A protein surface that sets greasy side chains beside charged ones poses a double problem: a binder has to cover the first without stranding the second, away from water and without a partner. The site here, on an XRE-family helix-turn-helix transcriptional regulator from Xanthomonadales, was such a surface, and the binder was a nanobody. Every structure and binding outcome below was predicted by computer, and none was measured.

Target sequence: MDPSVASPRVNQYERGKHTPDSSTLGKLGQVLNVPIAYFYAEDEDLALVIVAFHRSSAAARRRLIATLPKI

Starting nanobody: EVQLQASGGGLVQAGGSLRLSCAASGSVRNIYAMAWYRQSPGKERELVAKSLRKIIEYADSVKGRFTISNDAAKNTVDLQMNSLKPEDTAVYYCNAYDASYRGGSSYVVEVWGQGTQVTVSS

Structure prediction before any mutation:
Amino acid sequence: MDPSVASPRVNQYERGKHTPDSSTLGKLGQVLNVPIAYFYAEDEDLALVIVAFHRSSAAARRRLIATLPKI
Amino acid sequence: EVQLQASGGGLVQAGGSLRLSCAASGSVRNIYAMAWYRQSPGKERELVAKSLRKIIEYADSVKGRFTISNDAAKNTVDLQMNSLKPEDTAVYYCNAYDASYRGGSSYVVEVWGQGTQVTVSS
């Protein structure tokens, strides 16, 4: 990275190119109360669903699963 | 290294509003979350609001009155504080979780900004 080009656009580009190892993502997940799958979900709606499910009670999870299409 | 600068504090009467801003600068790379905390004298620092992509969390004491928002163009996260009460009086700190690389390994970095004083008078 060129120090003379320190701008938000350059940092956003690099942010999309680097993924920490699974140990680091595990620690981030514990601190942020998100499962590791959240970090790999590029779709914003999928990321939201992953976290919502993770934080839901067992009963709420069962209700959600019951509504999913058969695969 | 990422640095955070909090600003926008001040003195305001109860019922009033303030807007705090947290600006990120330096080697901004993979910020995974940004948050506002506050600390009143003699008390522990407490979470006020946290933003992770579209996931926003508020402390119960501020729900409906405070709104956290991001401005990617300015690399800032703001906290709009409405209907302020004397118990909102505190030093407000912004915080960010990032990940960095050193020696071929990655690690979690927690960064704190300097505080900005908010004082709400009766």

Residues are numbered sequentially along each chain, without an antibody numbering scheme. Every substitution was in the binder, and each candidate was built on and compared with the reference, meaning the best design up to that point.

The first candidate was Y32F+L52M+S106V. Y32 in CDR1 lay against target L28 and F39, L52 in CDR2 against target L32, and S106 in CDR3 hydrogen-bonded to target D21 and T24. As a result of these substitutions, predicted affinity held, and the reference stayed. The binder settled differently, with F32 adding target Y13 and P20, M52 adding target V34, and V106 losing the serine's hydrogen bonds. Gains and losses may have cancelled.

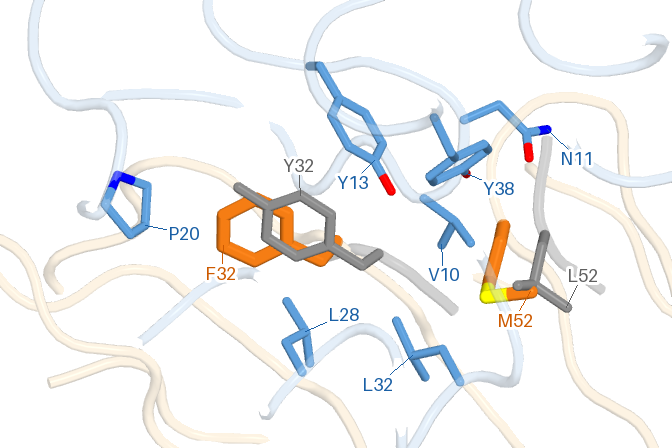
Y32F+L52M near target Y13, P20, L28 and L32, with old side chains gray, new ones orange and target residues blue. Only one of the repeated predictions is pictured each time, with dashes for its possible hydrogen bonds; a bond that most other predictions lack is treated as absent in the text.

In R29S+I55V, the CDR1 arginine had only grazed target R15, while the CDR2 isoleucine rested on target V51. With these substitutions, binding was likely to be better, and this became the reference. S29 made no lasting contact, but in the adjusted pose V55 and binder K54 both reached target L48, and binder N30 bonded to the target H18 backbone. A closer fit or relief of arginine-arginine repulsion could have helped; neither substitution was tested alone.

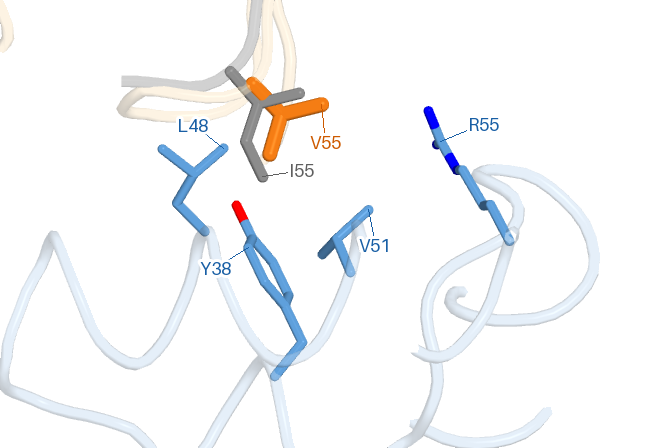
I55V beside target Y38, L48, V51 and R55.

L52I+E57F altered the leucine touching target L32 and a CDR2 glutamate that formed a salt bridge with target R55. What followed for predicted binding was severe impairment. No reliable complex emerged. Phenylalanine could not replace the charge pair, and isoleucine branches closer to the backbone than leucine, so either might have been responsible.

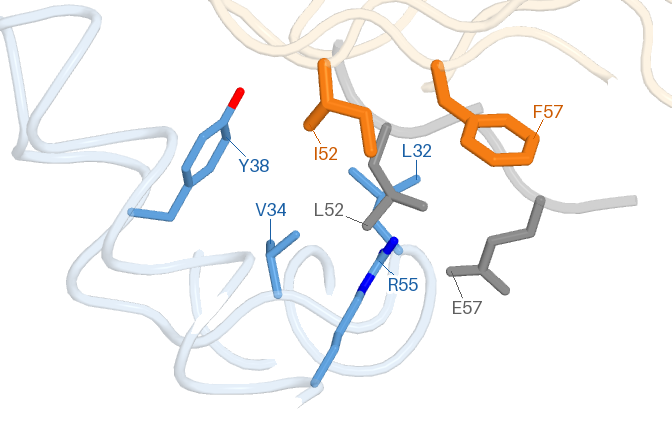
L52I+E57F with target L32, V34, Y38 and R55.

G26Q+K54H paired a CDR1 glycine that had no stable contact with a lysine that lay along target E44 and L48 and formed a salt bridge to target D45. As a result, predicted affinity fell sharply. The binder could not be placed with confidence. Histidine is shorter and mostly neutral, making a lost salt bridge plausible, though the glycine may have mattered too.

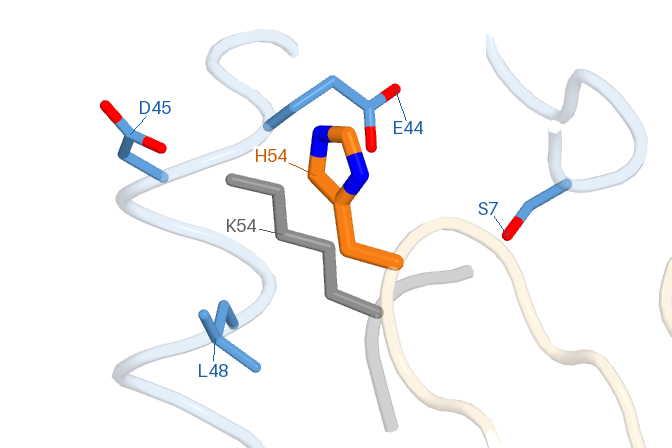
K54H near target E44, D45 and L48.

K54A changed that same lysine, the partner of target D45, on its own. With this substitution, binding was likely to be much poorer. A54 offered only a backbone hydrogen bond to target E44, and the displaced binder lost contacts with target H18. The lysine's charge and long hydrocarbon stem probably helped to position the whole nanobody.

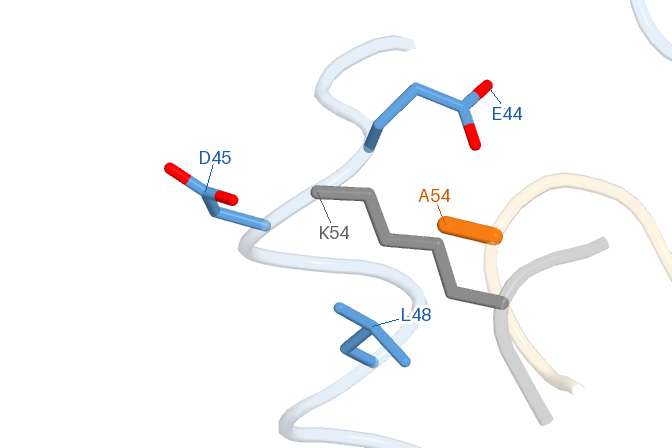
K54A with target E44, D45 and L48.

The binder was next changed by L52E, at the leucine resting on target L32. The predicted consequence was a large impairment, with no dependable binding arrangement. Burying a carboxylate against a leucine costs hydration and returns little, which likely explained the loss.

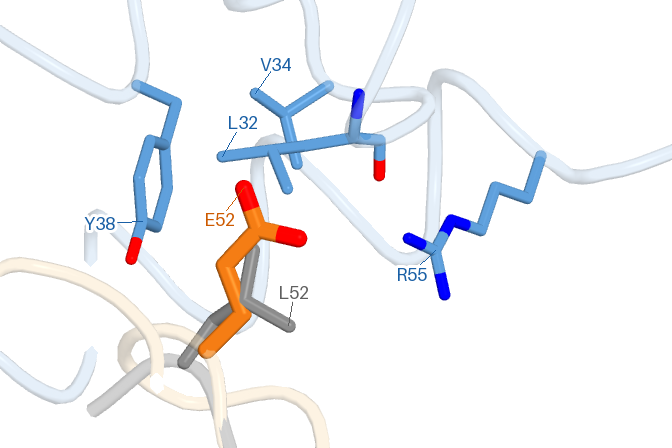
L52E, laid onto the earlier design's pose, near target L32, V34, Y38 and R55.

K54S returned to the lysine spanning target E44, D45 and L48. As a result of this substitution, computed affinity decreased. Serine merely brushed target E44 and L48 and made no salt bridge, again suggesting a need for length and positive charge. The contacts did not explain why it cost less than alanine.

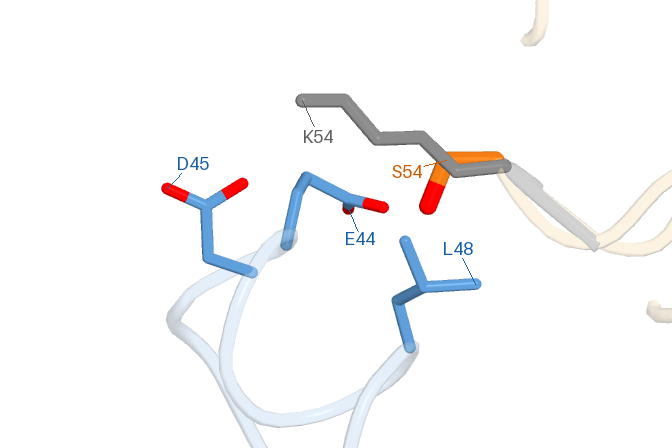
K54S beside target E44, D45 and L48.

S100D+S106D put two acids into CDR3, where S100 had skimmed target H18 and P20, and S106 had touched target P20 and T24 and bonded to D21. With both made, binding was likely to be comparable, so the reference stayed. D100 found no steady partner. D106 gained hydrogen bonds to target H18 and T24 but sat near the like charge of target D21, and binder Y101 lost its backbone bond to target H18, perhaps an even trade.

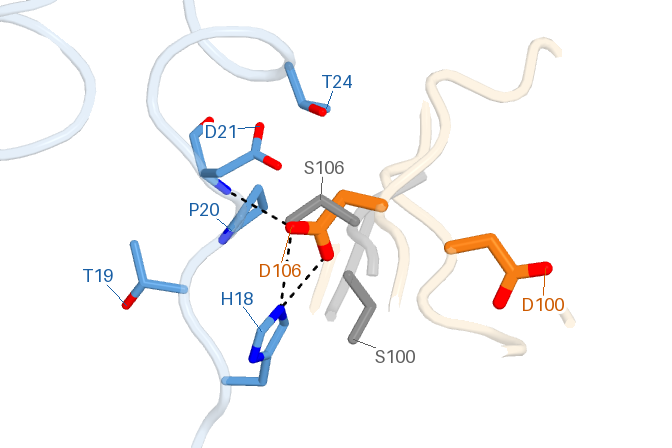
S100D+S106D near target H18, P20, D21 and T24, with the old binder laid onto the new pose.

L52N put an amide in place of the leucine that met target L32. What followed was a heavy loss of predicted binding. N52 hydrogen-bonded to target Y38 instead, and as the binder moved, its Y32 left target L25 and its V55 left target L48. As with glutamate, a polar group seemed a poor substitute for hydrophobic contact here.

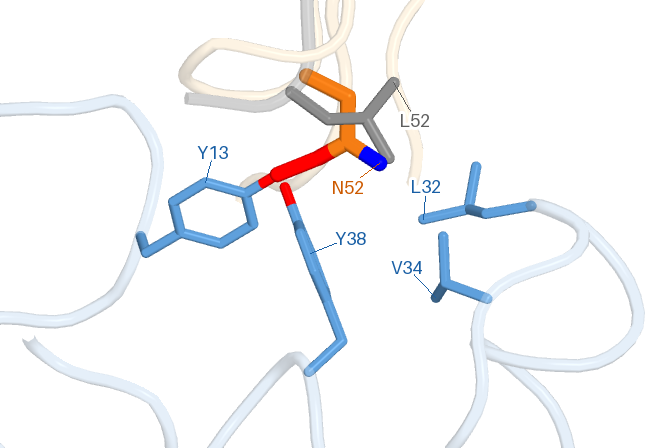
L52N among target Y13, L32, V34 and Y38.

Y32L+K54A+V55D involved the tyrosine covering target P20, L25, L28 and F39, the lysine paired with target D45, and the valine against target L48 and V51. As a result, predicted affinity dropped steeply, and no trustworthy pose was found. K54A had been very damaging alone, so this candidate said little about the other two substitutions.

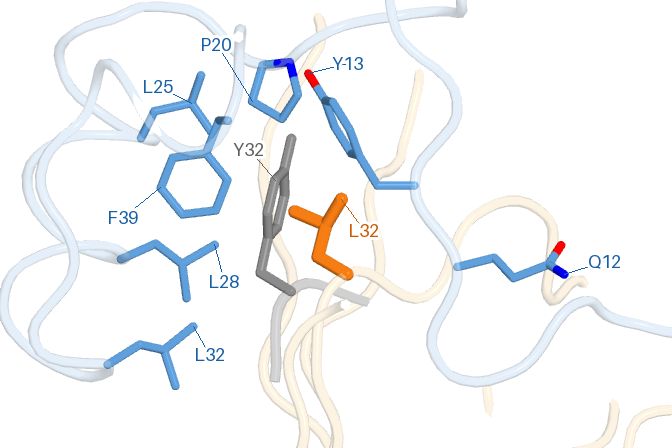
Y32L near target P20, L25, L28 and F39.

N30P+Y32R replaced the asparagine bonded to the target H18 backbone and the tyrosine over the patch around target L28 and F39. With these substitutions, binding was likely to be far poorer. P30 only grazed target V10, and R32 kept no stable contact. Arginine probably suited the greasy patch badly, although proline could also have distorted CDR1.

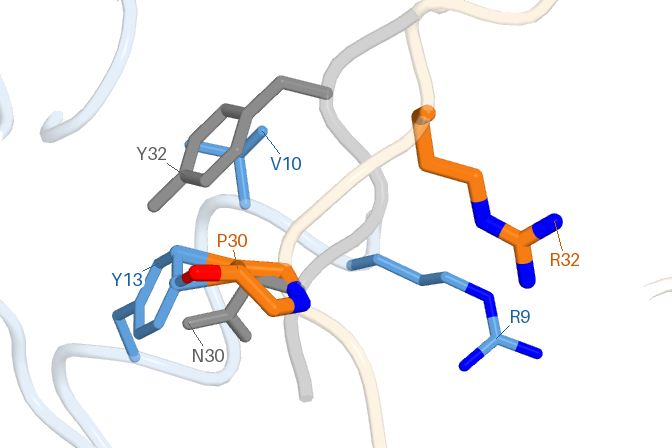
N30P+Y32R near target R9, V10 and Y13, with the old binder laid onto the new pose.

The binder was then changed by S29A, at a serine with no regular target partner. There was no net effect on predicted binding, and the serine stayed. Alanine made no steady contact either, consistent with a position outside the interface.

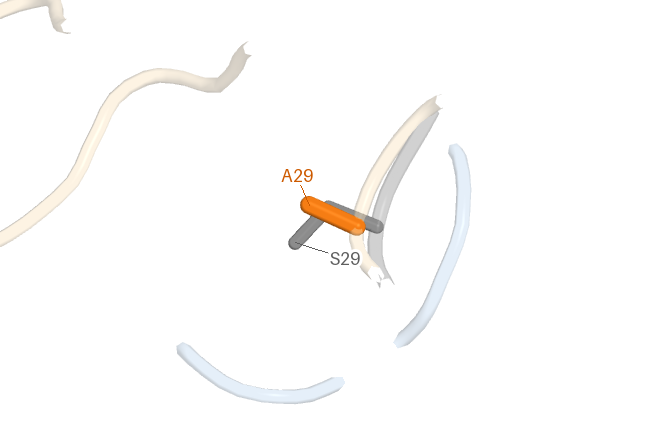
S29A, with the old binder laid onto the new pose and no target residue close enough to draw.

S100G removed a side chain that lightly touched target H18 and P20. As a result, predicted affinity increased, and this candidate became the reference. The pose adjusted, but G100 only skimmed target H18, T19 and P20, so its contacts did not explain the gain. Glycine may have let CDR3 adopt a more comfortable backbone shape.

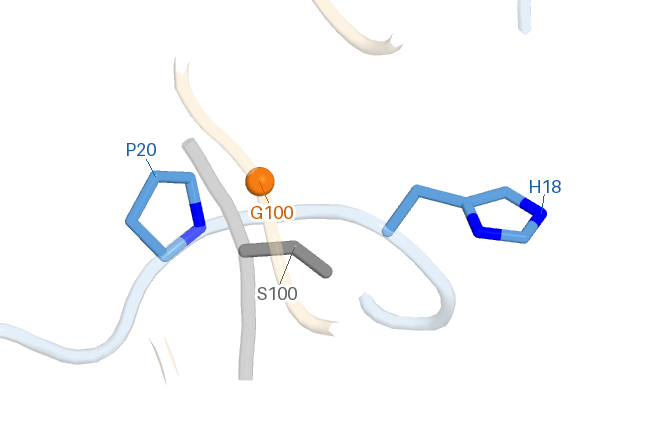
S100G next to target H18 and P20.

Then came N30K+Y101T+V108I. N30 had bonded to target R9 and the H18 backbone; in CDR3, Y101 had leaned on target H18 and paired with its backbone, and V108 had touched target T24. With these substitutions, binding was likely to be better, and all three passed into the reference. K30 had no steady partner, T101 kept the backbone pairing and added a bond to the target K17 backbone, and I108 reached target T24, K27 and L28. The CDR3 gains plausibly outweighed the CDR1 loss, though no substitution was isolated.

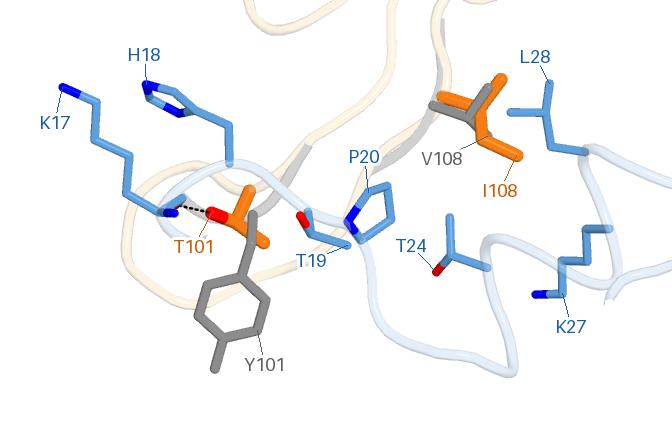
Y101T+V108I along target K17, H18, T24, K27 and L28.

Y32L+V55N+S106L altered the tyrosine on target L25, L28 and F39, the valine on target L48 and V51, and the serine bonded to target D21. What followed for predicted binding was severe impairment, without a credible complex. An aromatic ring, a hydrophobic contact and a hydroxyl had gone together, so the cause could not be assigned.

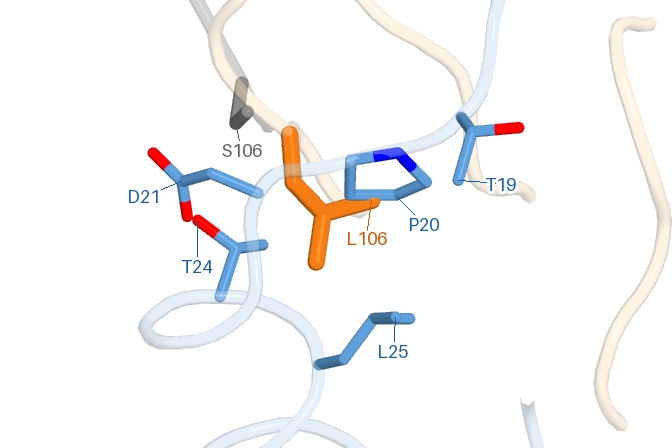
S106L, laid onto the earlier design's pose, near target P20, D21 and T24.

In K50W+R53Y, both in CDR2, the lysine had no persistent contact, whereas the arginine bonded to the backbone of target Y38, A41 and E42 and formed a salt bridge with target E44. As a result, predicted affinity decreased greatly, and the binder's placement became uncertain. Tyrosine could hardly reproduce arginine's array of hydrogen-bond donors, though the bulky tryptophan might also have interfered.

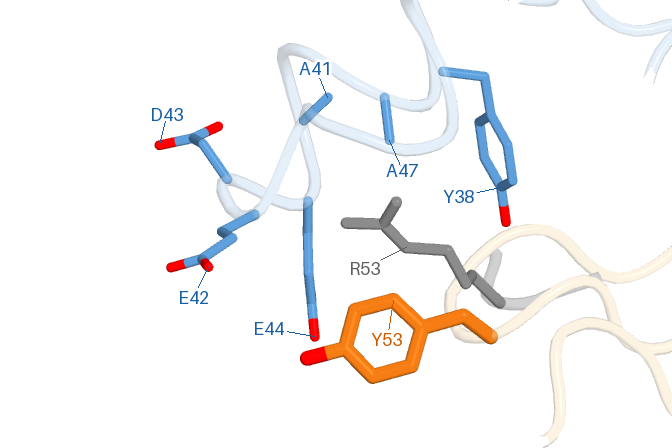
R53Y near target Y38, A41, E42 and E44.

S29L+Y32S+G100A changed a serine without steady contacts, the tyrosine covering target L25, L28 and F39, and the glycine skimming target H18 and P20. With these made, binding was likely to be much poorer. L29 found no partner, S32 just brushed target Y38, A100 grazed target P20, and several CDR3 contacts slipped. Uncovering the hydrophobic patch was a likely cause, possibly compounded by losing the glycine.

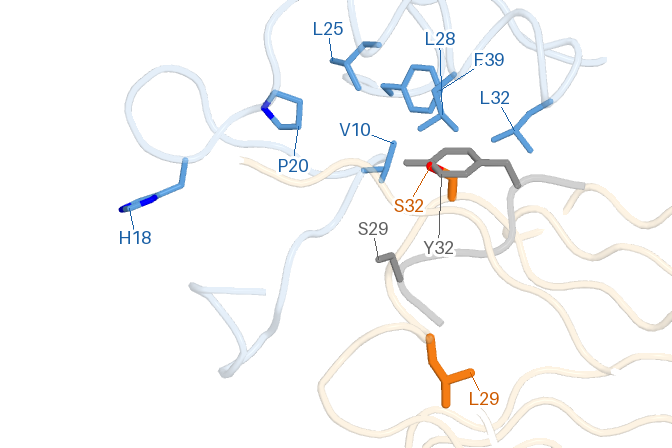
Y32S+S29L with target P20, L25, L28 and F39.

A99Q enlarged a CDR3 alanine that was in faint contact with target P20 and L28. The predicted result for binding was impairment. Q99 lay against target P20 and bonded to the target H18 backbone, but binder T101 lost its bond to that backbone and binder S106 lost its bonds to target D21. The longer side chain apparently displaced more than it supplied.

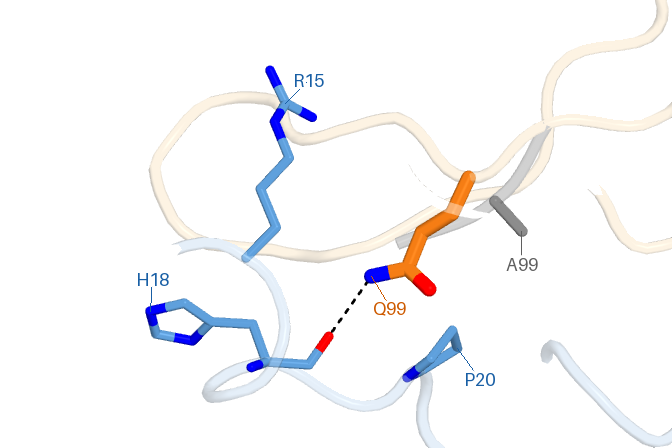
A99Q near target R15, H18 and P20, with the old binder laid onto the new pose.

The best design therefore carried R29S+N30K+I55V+S100G+Y101T+V108I. It was predicted to bind far better than the starting nanobody, with a confidently modelled interface.

Final nanobody: EVQLQASGGGLVQAGGSLRLSCAASGSVSKIYAMAWYRQSPGKERELVAKSLRKVIEYADSVKGRFTISNDAAKNTVDLQMNSLKPEDTAVYYCNAYDAGTRGGSSYIVEVWGQGTQVTVSS

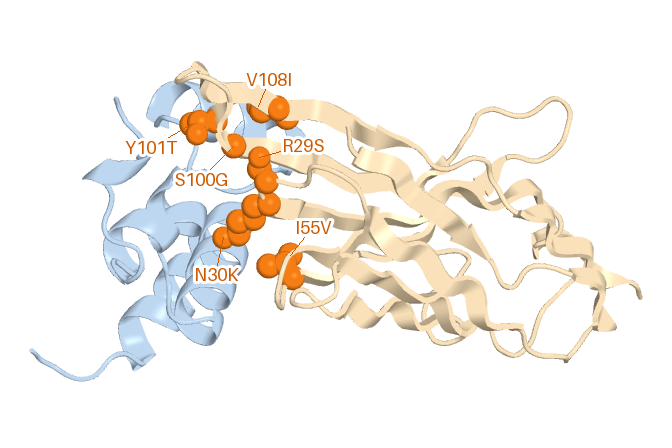
The whole final complex, with the target pale blue, the binder pale orange and side chains that differ from the start as orange spheres.

For this target, the predictions favored hydrophobic cover flanked by matched charges. Binder position 32 appeared to want an aromatic ring over target L25, L28 and F39, although it was never changed alone. Position 52 wanted a nonpolar side chain such as leucine against target L32, which binder A33 and Y97 also covered. Valine at 55 suited target L48 and V51, and isoleucine at 108 suited target T24, K27 and L28.

Among the charges, the clearest predicted preference was for lysine at 54, facing target D45. Binder R53 with target E44 and binder E57 with target R55 also looked worth keeping, on evidence from combined substitutions only. In CDR3, the favored design had small residues at 99 and 100, and hydrogen bonds from T101 and the more replaceable S106 to target K17, H18 and D21. The predictions argued against polar groups at 52, short neutral side chains at 54, and added bulk at 99, where a new hydrogen bond came at the expense of the neighbors' existing ones.